Student: What is the target, and where does the antibody sit on it?

Tutor: It is an acyl carrier protein from a Gammaproteobacteria bacterium. The site spans helices and an adjoining loop, with many acidic side chains among hydrophobic and basic ones. Every structure here is modelled, so each binding effect is a prediction rather than a measurement.

Student: The target sequence is: MTDSQQIEQRIKRIIADKTKLDEADLHAGLNLEESGLDSFARIELILVIEEEFDIELSDSESANVATIADIVTLIAAKVGT

The starting antibody Fv is: VH: QVQLVQSGAEVKKPGSSVKVSCKASGGTYSSLSVSWVRQAPGQGLEWMGWIRVVFGAANYAQKFQGRVIITADESSNTAYMELNSLKSEDTAVYYCAKRVRFLVWEDGERKQKIHIIWGQGTMVTVSS VL: DIVLTQTPLSLPVSLGDQASISCRSSQSLDYGDGRSELHWYLQKPGQSPKLLIYKASNRASGVPDRFSGSGSGTDFTLKISRVEAEDLGVYFCSQRTPGGKETFGAGTKLELK

Computed backbone of the complex, before any changes:
């Protein structure tokens, strides 16, 4: 399993744990805002991601995330450094 | 208010192994990505390795490579450190530690803060 | 591995003195994105280390403002403006690389004259 696949799998679990969305319905192209994630849930999601992957995301990096694929790309870049 | 609670003290013979547990509790969410650090009596702190749970693989200090195994069990919120082929110089207090990140509001903006939480320590005594 | 050299190893003081402890890294800890992972701890006998300063200059929650950290690159300093009895113990600097490897200084024992 690639690092990106491991990241994506973990992100789907985190989102399912924090929302009412079914993990089976989560895919890389899913738009988080259109799926009903409010601003408080989004802030909490970012914090959980930072703790899970032991990374730091800036406010500008966080704000530019729209899809699960965007999150995966951002995390992969951070854990590589 | 995440807490790390470690297993109790152990007395071991040379050549045996020890497995120390580190259970994370408290807070709304806590990963098992932890570091392991030991301290021999009267000595400084010595990093042994760490695990980043999402990847399931640990990184070890070169001194311990081949003798230490660090694992995590997400279902019990417990991380483990196993040290094999024990010698008298492995007598030490063994700590787990983790970074906790959280947000605070200061001066009208959101700022990230870090805390580093240590377990209470586990004394491992290796004697014949 | 990155070696952290602390000086002095023993620092005798009187209460009320200013104290200064140095930590020098064998390599730069500047990683280009502001992620200098140089931390300072105080350890009292029989206790786990307690975080004082994270990322060179940020006081941890509950740490009095008489503690300050400074420095960048390879040279870092912890200062105590007025030493109190509760400040006595062993001070450690630590660093963590982006790959997660940690090392510790040998410690500085802050003790009464």
């Amino acid at each position: 399993m690639t690092d990106s696949q491991q990241i994506e799998q973990r992100i789907k679990r985190i989102i399912a744990d924090k929302t009412k969305l079914d993990e089976a319905d989560l895919h890389a192209g899913l738009n988080l805002e259109e799926s009903g994630l409010d601003s408080f849930a989004r802030i909490e999601l970012i914090l959980v991601i930072e703790e899970e992957f032991d990374i730091e995301l800036s406010d500008s990096e966080s704000a530019n995330v729209a899809t699960i694929a965007d999150i995966v790309t951002l995390i992969a870049a951070k854990v590589g450094t | 208010q995440v807490q790390l609670v470690q297993s109790g003290a152990e007395v071991k013979k040379p050549g045996s192994s020890v497995k120390v547990s580190c259970k994370a509790s408290g807070g709304t969410y806590s990963s098992l990505s932890v570091s392991w650090v030991r301290q021999a009596p009267g000595q400084g702190l010595e990093w042994m390795g760490w695990i980043r749970v999402v990847f399931g693989a640990a990184n070890y200090a070169q001194k311990f490579q081949g003798r230490v195994i660090i694992t995590a069990d997400e279902s019990s919120n417990t991380a483990y450190m196993e040290l094999n082929s024990l010698k008298s110089e492995d007598t030490a207090v063994y700590y787990c530690a983790k970074r906790v990140r959280f947000l605070v509001w200061e001066d009208g903006e959101r700022k990230q803060k870090i805390h580093i939480i240590w377990g209470q320590g586990t004394m491992v005594t290796v004697s014949s | 591995d990155i070696v952290l050299t602390q000086t002095p190893l023993s620092l005798p003081v009187s209460l009320g003195d200013q104290a200064s402890i140095s930590c020098r890294s064998s390599q730069s800890l500047d990683y280009g994105d502001g992620r200098s992972e140089l931390h300072w701890y105080l350890q009292k006998p029989g206790q786990s280390p307690k975080l004082l300063i994270y990322k060179a200059s940020n006081r941890a929650s509950g740490v009095p403002d008489r503690f300050s950290g400074s420095g960048s690159g390879t040279d870092f300093t912890l200062k105590i403006s007025r030493v109190e009895a509760e400040d006595l113990g062993v001070y450690f600097c630590s660093q963590r690389t982006p790959g997660g490897k940690e090392t510790f200084g040998a410690g500085t024992k802050l003790e009464l004259k």

How do we tell the residues apart?

Tutor: HC and LC mark the antibody's heavy and light chains, numbered sequentially along each chain. Residues without either label belong to the target. We compare each mutant with the best design so far.

Student: Tell me whether the HC L103Y mutant gains or loses affinity for the target.

Tutor: Neither; predicted affinity is about the same, so leucine stays. In CDR-H3, HC Leu103 rests against target Ile43. Tyrosine instead meets Leu47 and hydrogen-bonds to Glu50, apparently an even trade.

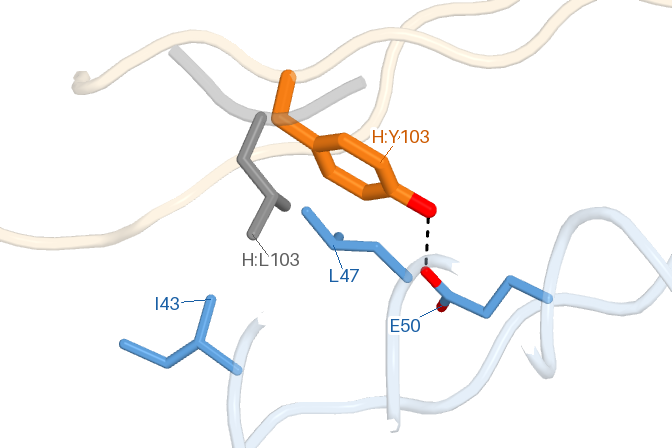
HC L103Y with target Ile43, Leu47 and Glu50, showing the old side chain in gray, the new in orange and target residues in blue. Here and below, any dashes link polar atoms that lie close in one sampled model; a bond that most other predictions lack is treated as absent in the text.

Student: Does HC F55L strengthen or weaken the complex?

Tutor: It does neither in the model, and is not kept. HC Phe55 in CDR-H2 lies against target Asp3, Gln6, Ile7 and Val79. The smaller leucine retains only Val79, while the HC Arg101 backbone gains a hydrogen bond to Glu51, which may compensate.

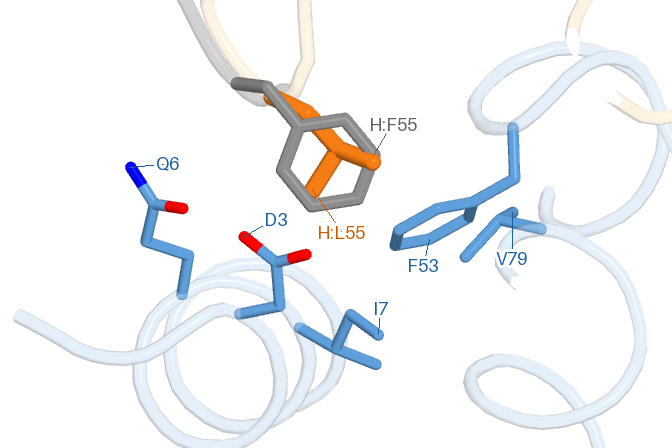
HC F55L with target Asp3, Gln6, Ile7, Phe53 and Val79.

Student: Evaluate HC S33R: better binder, worse binder, or equivalent?

Tutor: A worse binder by prediction, so serine stays. HC Ser33 in CDR-H1 just grazes target Glu52. With arginine, the model gives no reliable placement, so contacts cannot explain the loss.

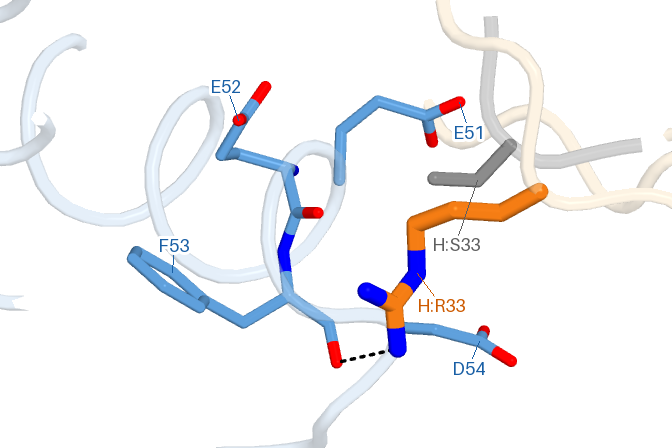
HC S33R with target Glu51, Glu52, Phe53 and Asp54.

Student: Does the HC R101L mutant gain or lose affinity?

Tutor: Neither; computed affinity hardly moves, and arginine stays. HC Arg101 in CDR-H3 forms a salt bridge with target Asp54 and a hydrogen bond to the Ile55 backbone. Leucine instead lies along Leu47, Glu50 and Glu51. HC Arg99 takes over the bonds to Asp54 and Ile55, which plausibly cushions the change.

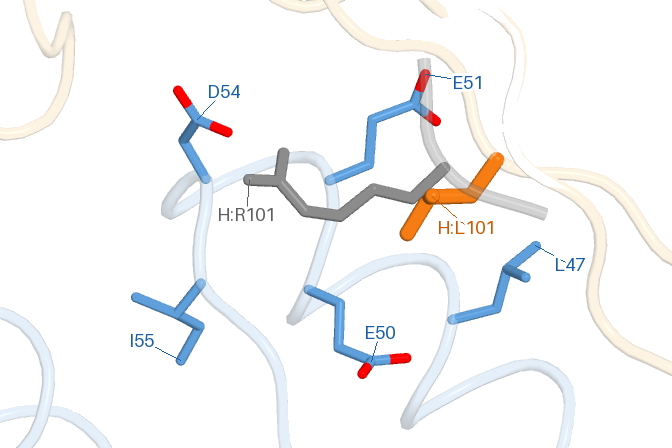
HC R101L with target Leu47, Glu50, Glu51, Asp54 and Ile55.

Student: Does HC Y29G strengthen or weaken the complex?

Tutor: Neither, as modelled, so tyrosine remains. HC Tyr29 in CDR-H1 touches target Val48 and hydrogen-bonds to Glu52, whereas glycine makes no lasting contact. Those interactions seem to contribute little here.

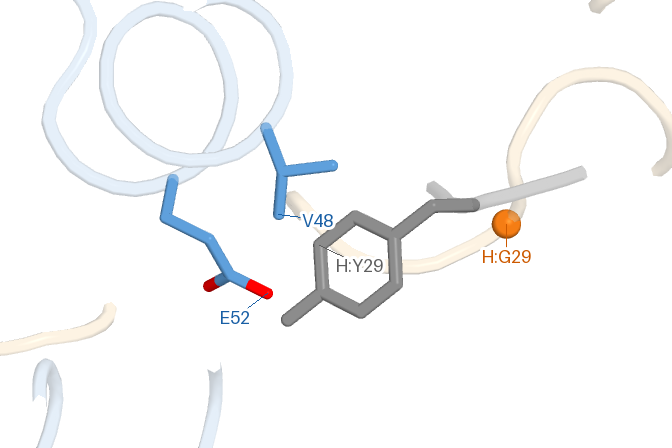
HC Y29G with target Val48 and Glu52.

Student: Evaluate HC R52Y: better, worse, or equivalent?

Tutor: Equivalent in predicted binding, and not kept. At this CDR-H2 position, both side chains hydrogen-bond to the backbone of target Phe53. Tyrosine adds packing against Phe53 and Val79, and HC Arg99 gains a salt bridge with Asp54, yet the extra contacts bring no clear benefit.

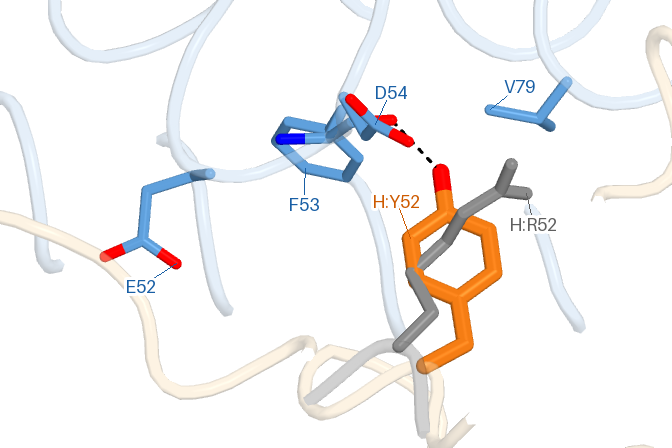
HC R52Y with target Glu52, Phe53, Asp54 and Val79.

Student: Tell me whether HC V53Q gains or loses affinity.

Tutor: It gains predicted affinity and becomes the best design so far. HC Val53 in CDR-H2 only brushes target Arg10, and glutamine has no persistent contact, so local contacts do not explain it. The benefit may be indirect: HC Arg99 and HC Arg101 both gain salt bridges with Glu56, although HC Tyr29 loses its hydrogen bond to Glu52.

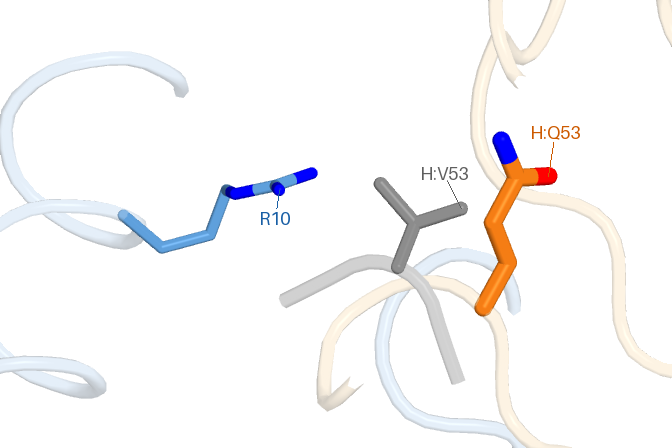
HC V53Q with target Arg10.

Student: Does HC V54A strengthen or weaken that complex?

Tutor: It strengthens the modelled complex and is carried forward. HC Val54 sits against target Arg10 and Phe53; alanine keeps both and adds Glu52. HC Ser31 gains a backbone hydrogen bond to Glu52 and HC Ser33 bonds to Asp54, though HC Arg52 loses its bond to Phe53. A smaller side chain may let CDR-H1 and CDR-H2 settle more snugly.

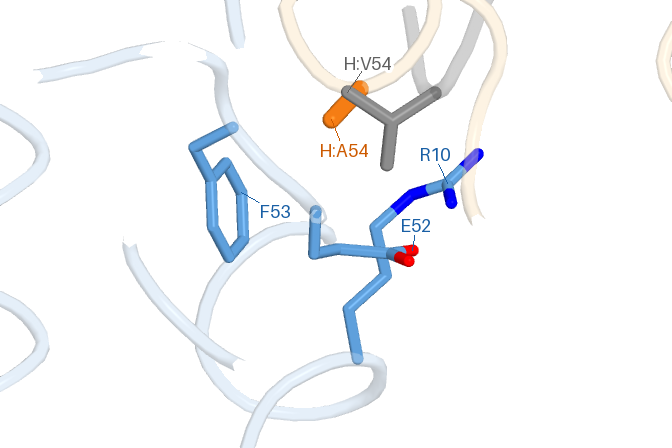
HC V54A with target Arg10, Glu52 and Phe53.

Student: Is HC V100R a better, worse or equivalent binder?

Tutor: A far worse binder in the prediction, so valine stays. HC Val100 in CDR-H3 lightly touches target Glu51. The arginine mutant's pose is too uncertain to supply a reason, but a nearby acid is evidently no guarantee that a positive charge helps.

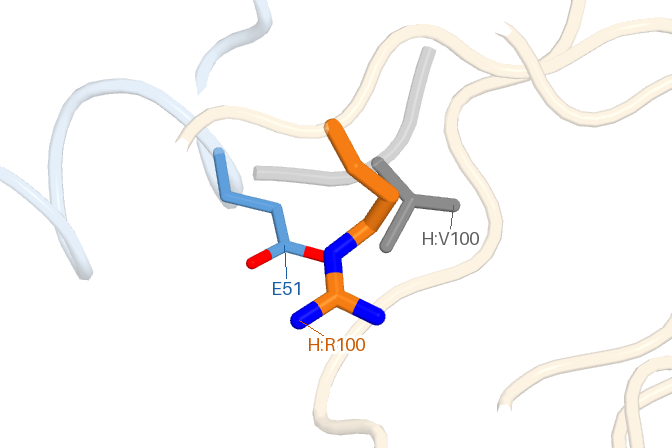
HC V100R with target Glu51.

Student: On the best design so far, does HC R101L gain or lose affinity?

Tutor: It loses a great deal of predicted affinity and is dropped. HC Arg101 now forms salt bridges with target Glu51, Asp54 and Glu56 and bonds to the backbones of Glu50 and Ile55. Leucine touches Leu47 and Glu50 but cannot replace that network, and the new CDR-H1 bonds to Glu52 and Asp54 vanish. A change that was neutral earlier probably costs more because the arginine now does more.

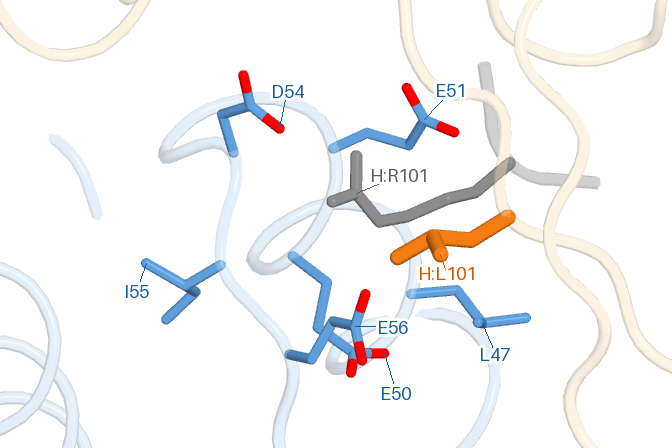
HC R101L with target Leu47, Glu50, Glu51, Asp54, Ile55 and Glu56.

Student: Does HC S30N strengthen or weaken the complex?

Tutor: It is predicted to weaken it, so serine stays. HC Ser30 skims target Glu51 and Glu52, and asparagine skims only Glu51. The cost may lie with its CDR-H1 neighbours: HC Ser31 shifts its hydrogen bonding from Glu52 to Glu51, and HC Ser33 lets go of Asp54.

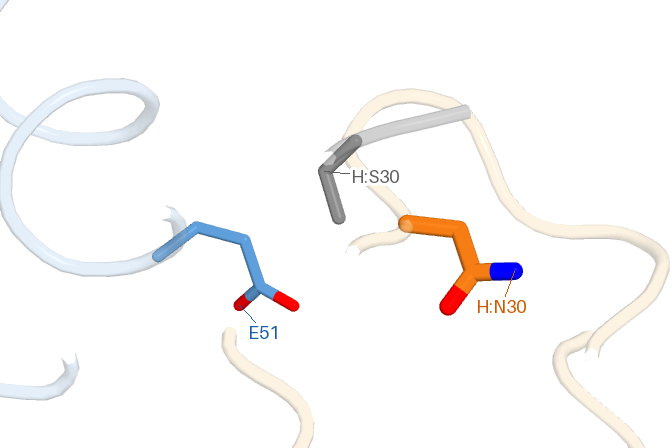
HC S30N with target Glu51, the old binder overlaid on the new pose.

Student: Evaluate HC Q112K: better binder, worse binder, or equivalent?

Tutor: A better binder by prediction, and it is kept. HC Gln112 in CDR-H3 leans on target Leu47 and hydrogen-bonds to Glu50. Lysine preserves the packing and turns that bond into a salt bridge. Its hydrocarbon stem and charged tip likely suit a hydrophobic residue beside an acid.

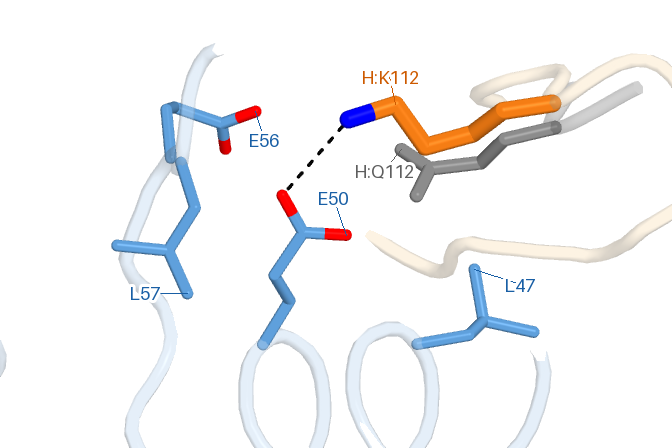
HC Q112K with target Leu47, Glu50, Glu56 and Leu57.

Student: Tell me whether combining HC Y29F, HC S30T and HC A57Q gains or loses affinity.

Tutor: Neither; expected affinity is about the same, and none is kept. HC Phe29 rests on target Glu51 where tyrosine met Val48. HC Thr30 bonds to Glu52 and HC Gln57 in CDR-H2 grazes Val79, both from positions that lacked stable contacts. Their individual effects cannot be separated.

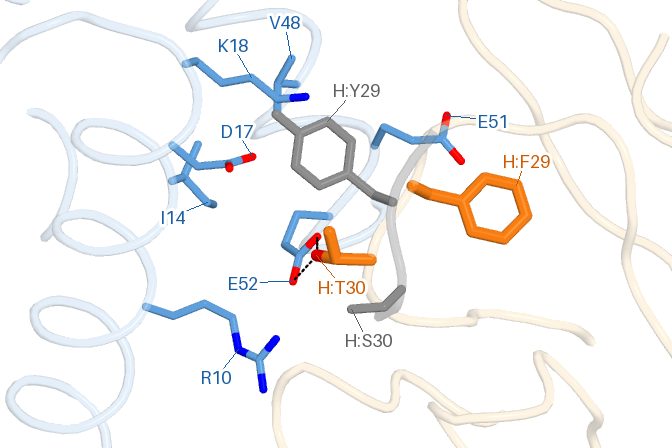
HC Y29F and HC S30T with target residues including Asp17, Lys18, Val48, Glu51 and Glu52.

Student: Do HC F55L, HC G56D and HC R101L together strengthen or weaken the complex?

Tutor: They strengthen it in the model, and all are carried forward. HC Leu55 keeps phenylalanine's contacts with target Ile7, Phe53 and Val79, loses Ile75, and bonds through its backbone to Gln6. HC Asp56 brushes Gln6, where glycine had no regular partner. HC Leu101 gives up arginine's salt bridges and lies against Leu47, Glu50 and Glu51. Elsewhere, HC Thr28 gains hydrogen bonds to Lys18 and HC Tyr29 to Glu51, while HC Lys98 loses its salt bridge with Glu51.

Neither leucine helps alone in earlier designs, and HC G56D is never tried alone, so the credit belongs to the combination.

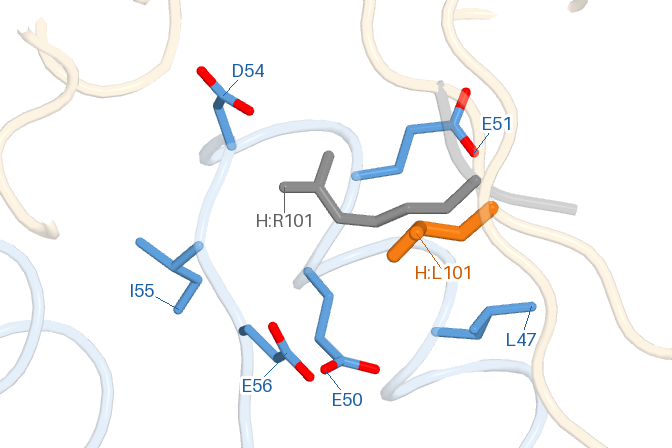
HC R101L with target Leu47, Glu50, Glu51, Asp54, Ile55 and Glu56.

Student: Evaluate HC L101N, HC L103S and LC R96V together: better, worse, or equivalent?

Tutor: Far worse in predicted binding, so all are dropped. HC Asn101 still meets target Leu47 but loses leucine's packing against Glu50 and Glu51. HC Ser103 trades contact with Leu47 for a hydrogen bond to Glu44. In CDR-L3, valine removes the salt bridge between LC Arg96 and Asp54. Lost packing and lost charge pairing may both matter, but no single change can be blamed.

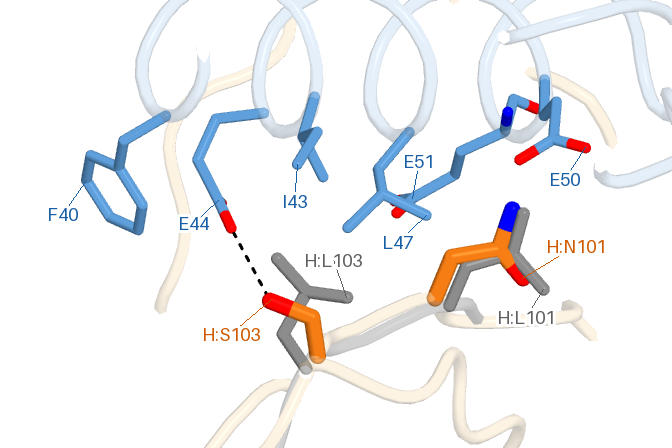
HC L101N and HC L103S with target Phe40, Ile43, Glu44, Leu47, Glu50 and Glu51.

Student: Does the HC S33N mutant gain or lose affinity?

Tutor: It loses predicted affinity, so serine stays. HC Ser33 now hydrogen-bonds to the backbone of target Glu52. Asparagine keeps that, adds the Glu51 backbone and touches Asp54, but HC Ser30 loses its bond to Asp17 and HC Leu55 its bond to Gln6. Since arginine also fares worse here, the position may need a small side chain.

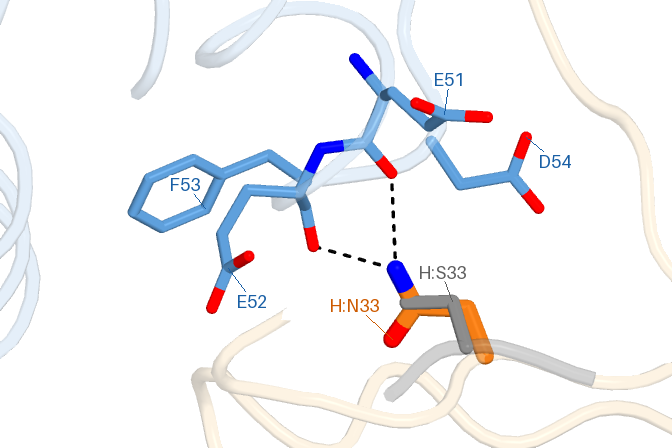
HC S33N with target Glu51, Glu52, Phe53 and Asp54.

Student: Which design is best overall?

Tutor: The one carrying HC V53Q, V54A, F55L, G56D, R101L and Q112K. It is predicted to bind far better than the start, and its interface is modelled with confidence.

Its sequence is: VH: QVQLVQSGAEVKKPGSSVKVSCKASGGTYSSLSVSWVRQAPGQGLEWMGWIRQALDAANYAQKFQGRVIITADESSNTAYMELNSLKSEDTAVYYCAKRVLFLVWEDGERKKKIHIIWGQGTMVTVSS VL: DIVLTQTPLSLPVSLGDQASISCRSSQSLDYGDGRSELHWYLQKPGQSPKLLIYKASNRASGVPDRFSGSGSGTDFTLKISRVEAEDLGVYFCSQRTPGGKETFGAGTKLELK

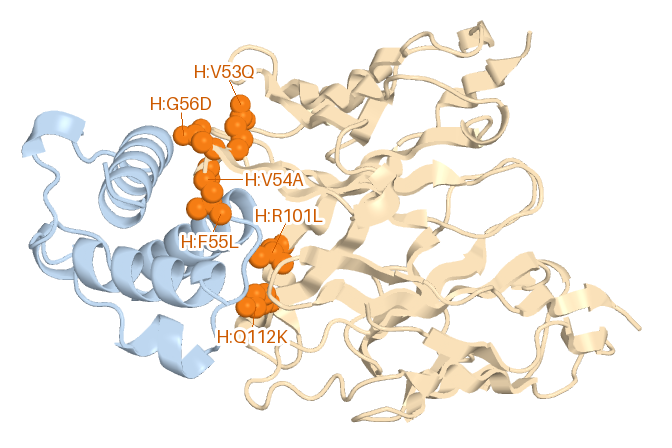
The whole final complex, with the target in pale blue, the binder in pale orange and side chains that differ from the start as orange spheres.

Student: So what does this target want from a binder?

Tutor: The predictions favor well-placed positive charges facing its acids. The clearest case is HC Lys112 with Glu50. In the final model, HC Arg52, HC Arg99 and LC Arg96 also pair with Asp54, and LC Lys55 with Glu56, while HC Glu74 meets the basic Arg10.

They also favor hydrophobic packing beside those charges: HC Leu101 and HC Leu103 on Leu47, HC Leu55 on Ile7, Phe53 and Val79, and a small HC Ala54 on Phe53. Short hydroxyl side chains suit CDR-H1, where HC Thr28 reaches Lys18, HC Ser30 reaches Asp17, and HC Ser31 and HC Ser33 bond to Glu52. HC Gln53 appears to help indirectly.

They argue against enlarging HC Ser33, putting arginine at HC 100 or asparagine at HC 30, and removing the CDR-H3 leucines together with LC Arg96. At HC 101, the predicted value of leucine over arginine depends on the surrounding design, so judge that choice again whenever nearby loops change.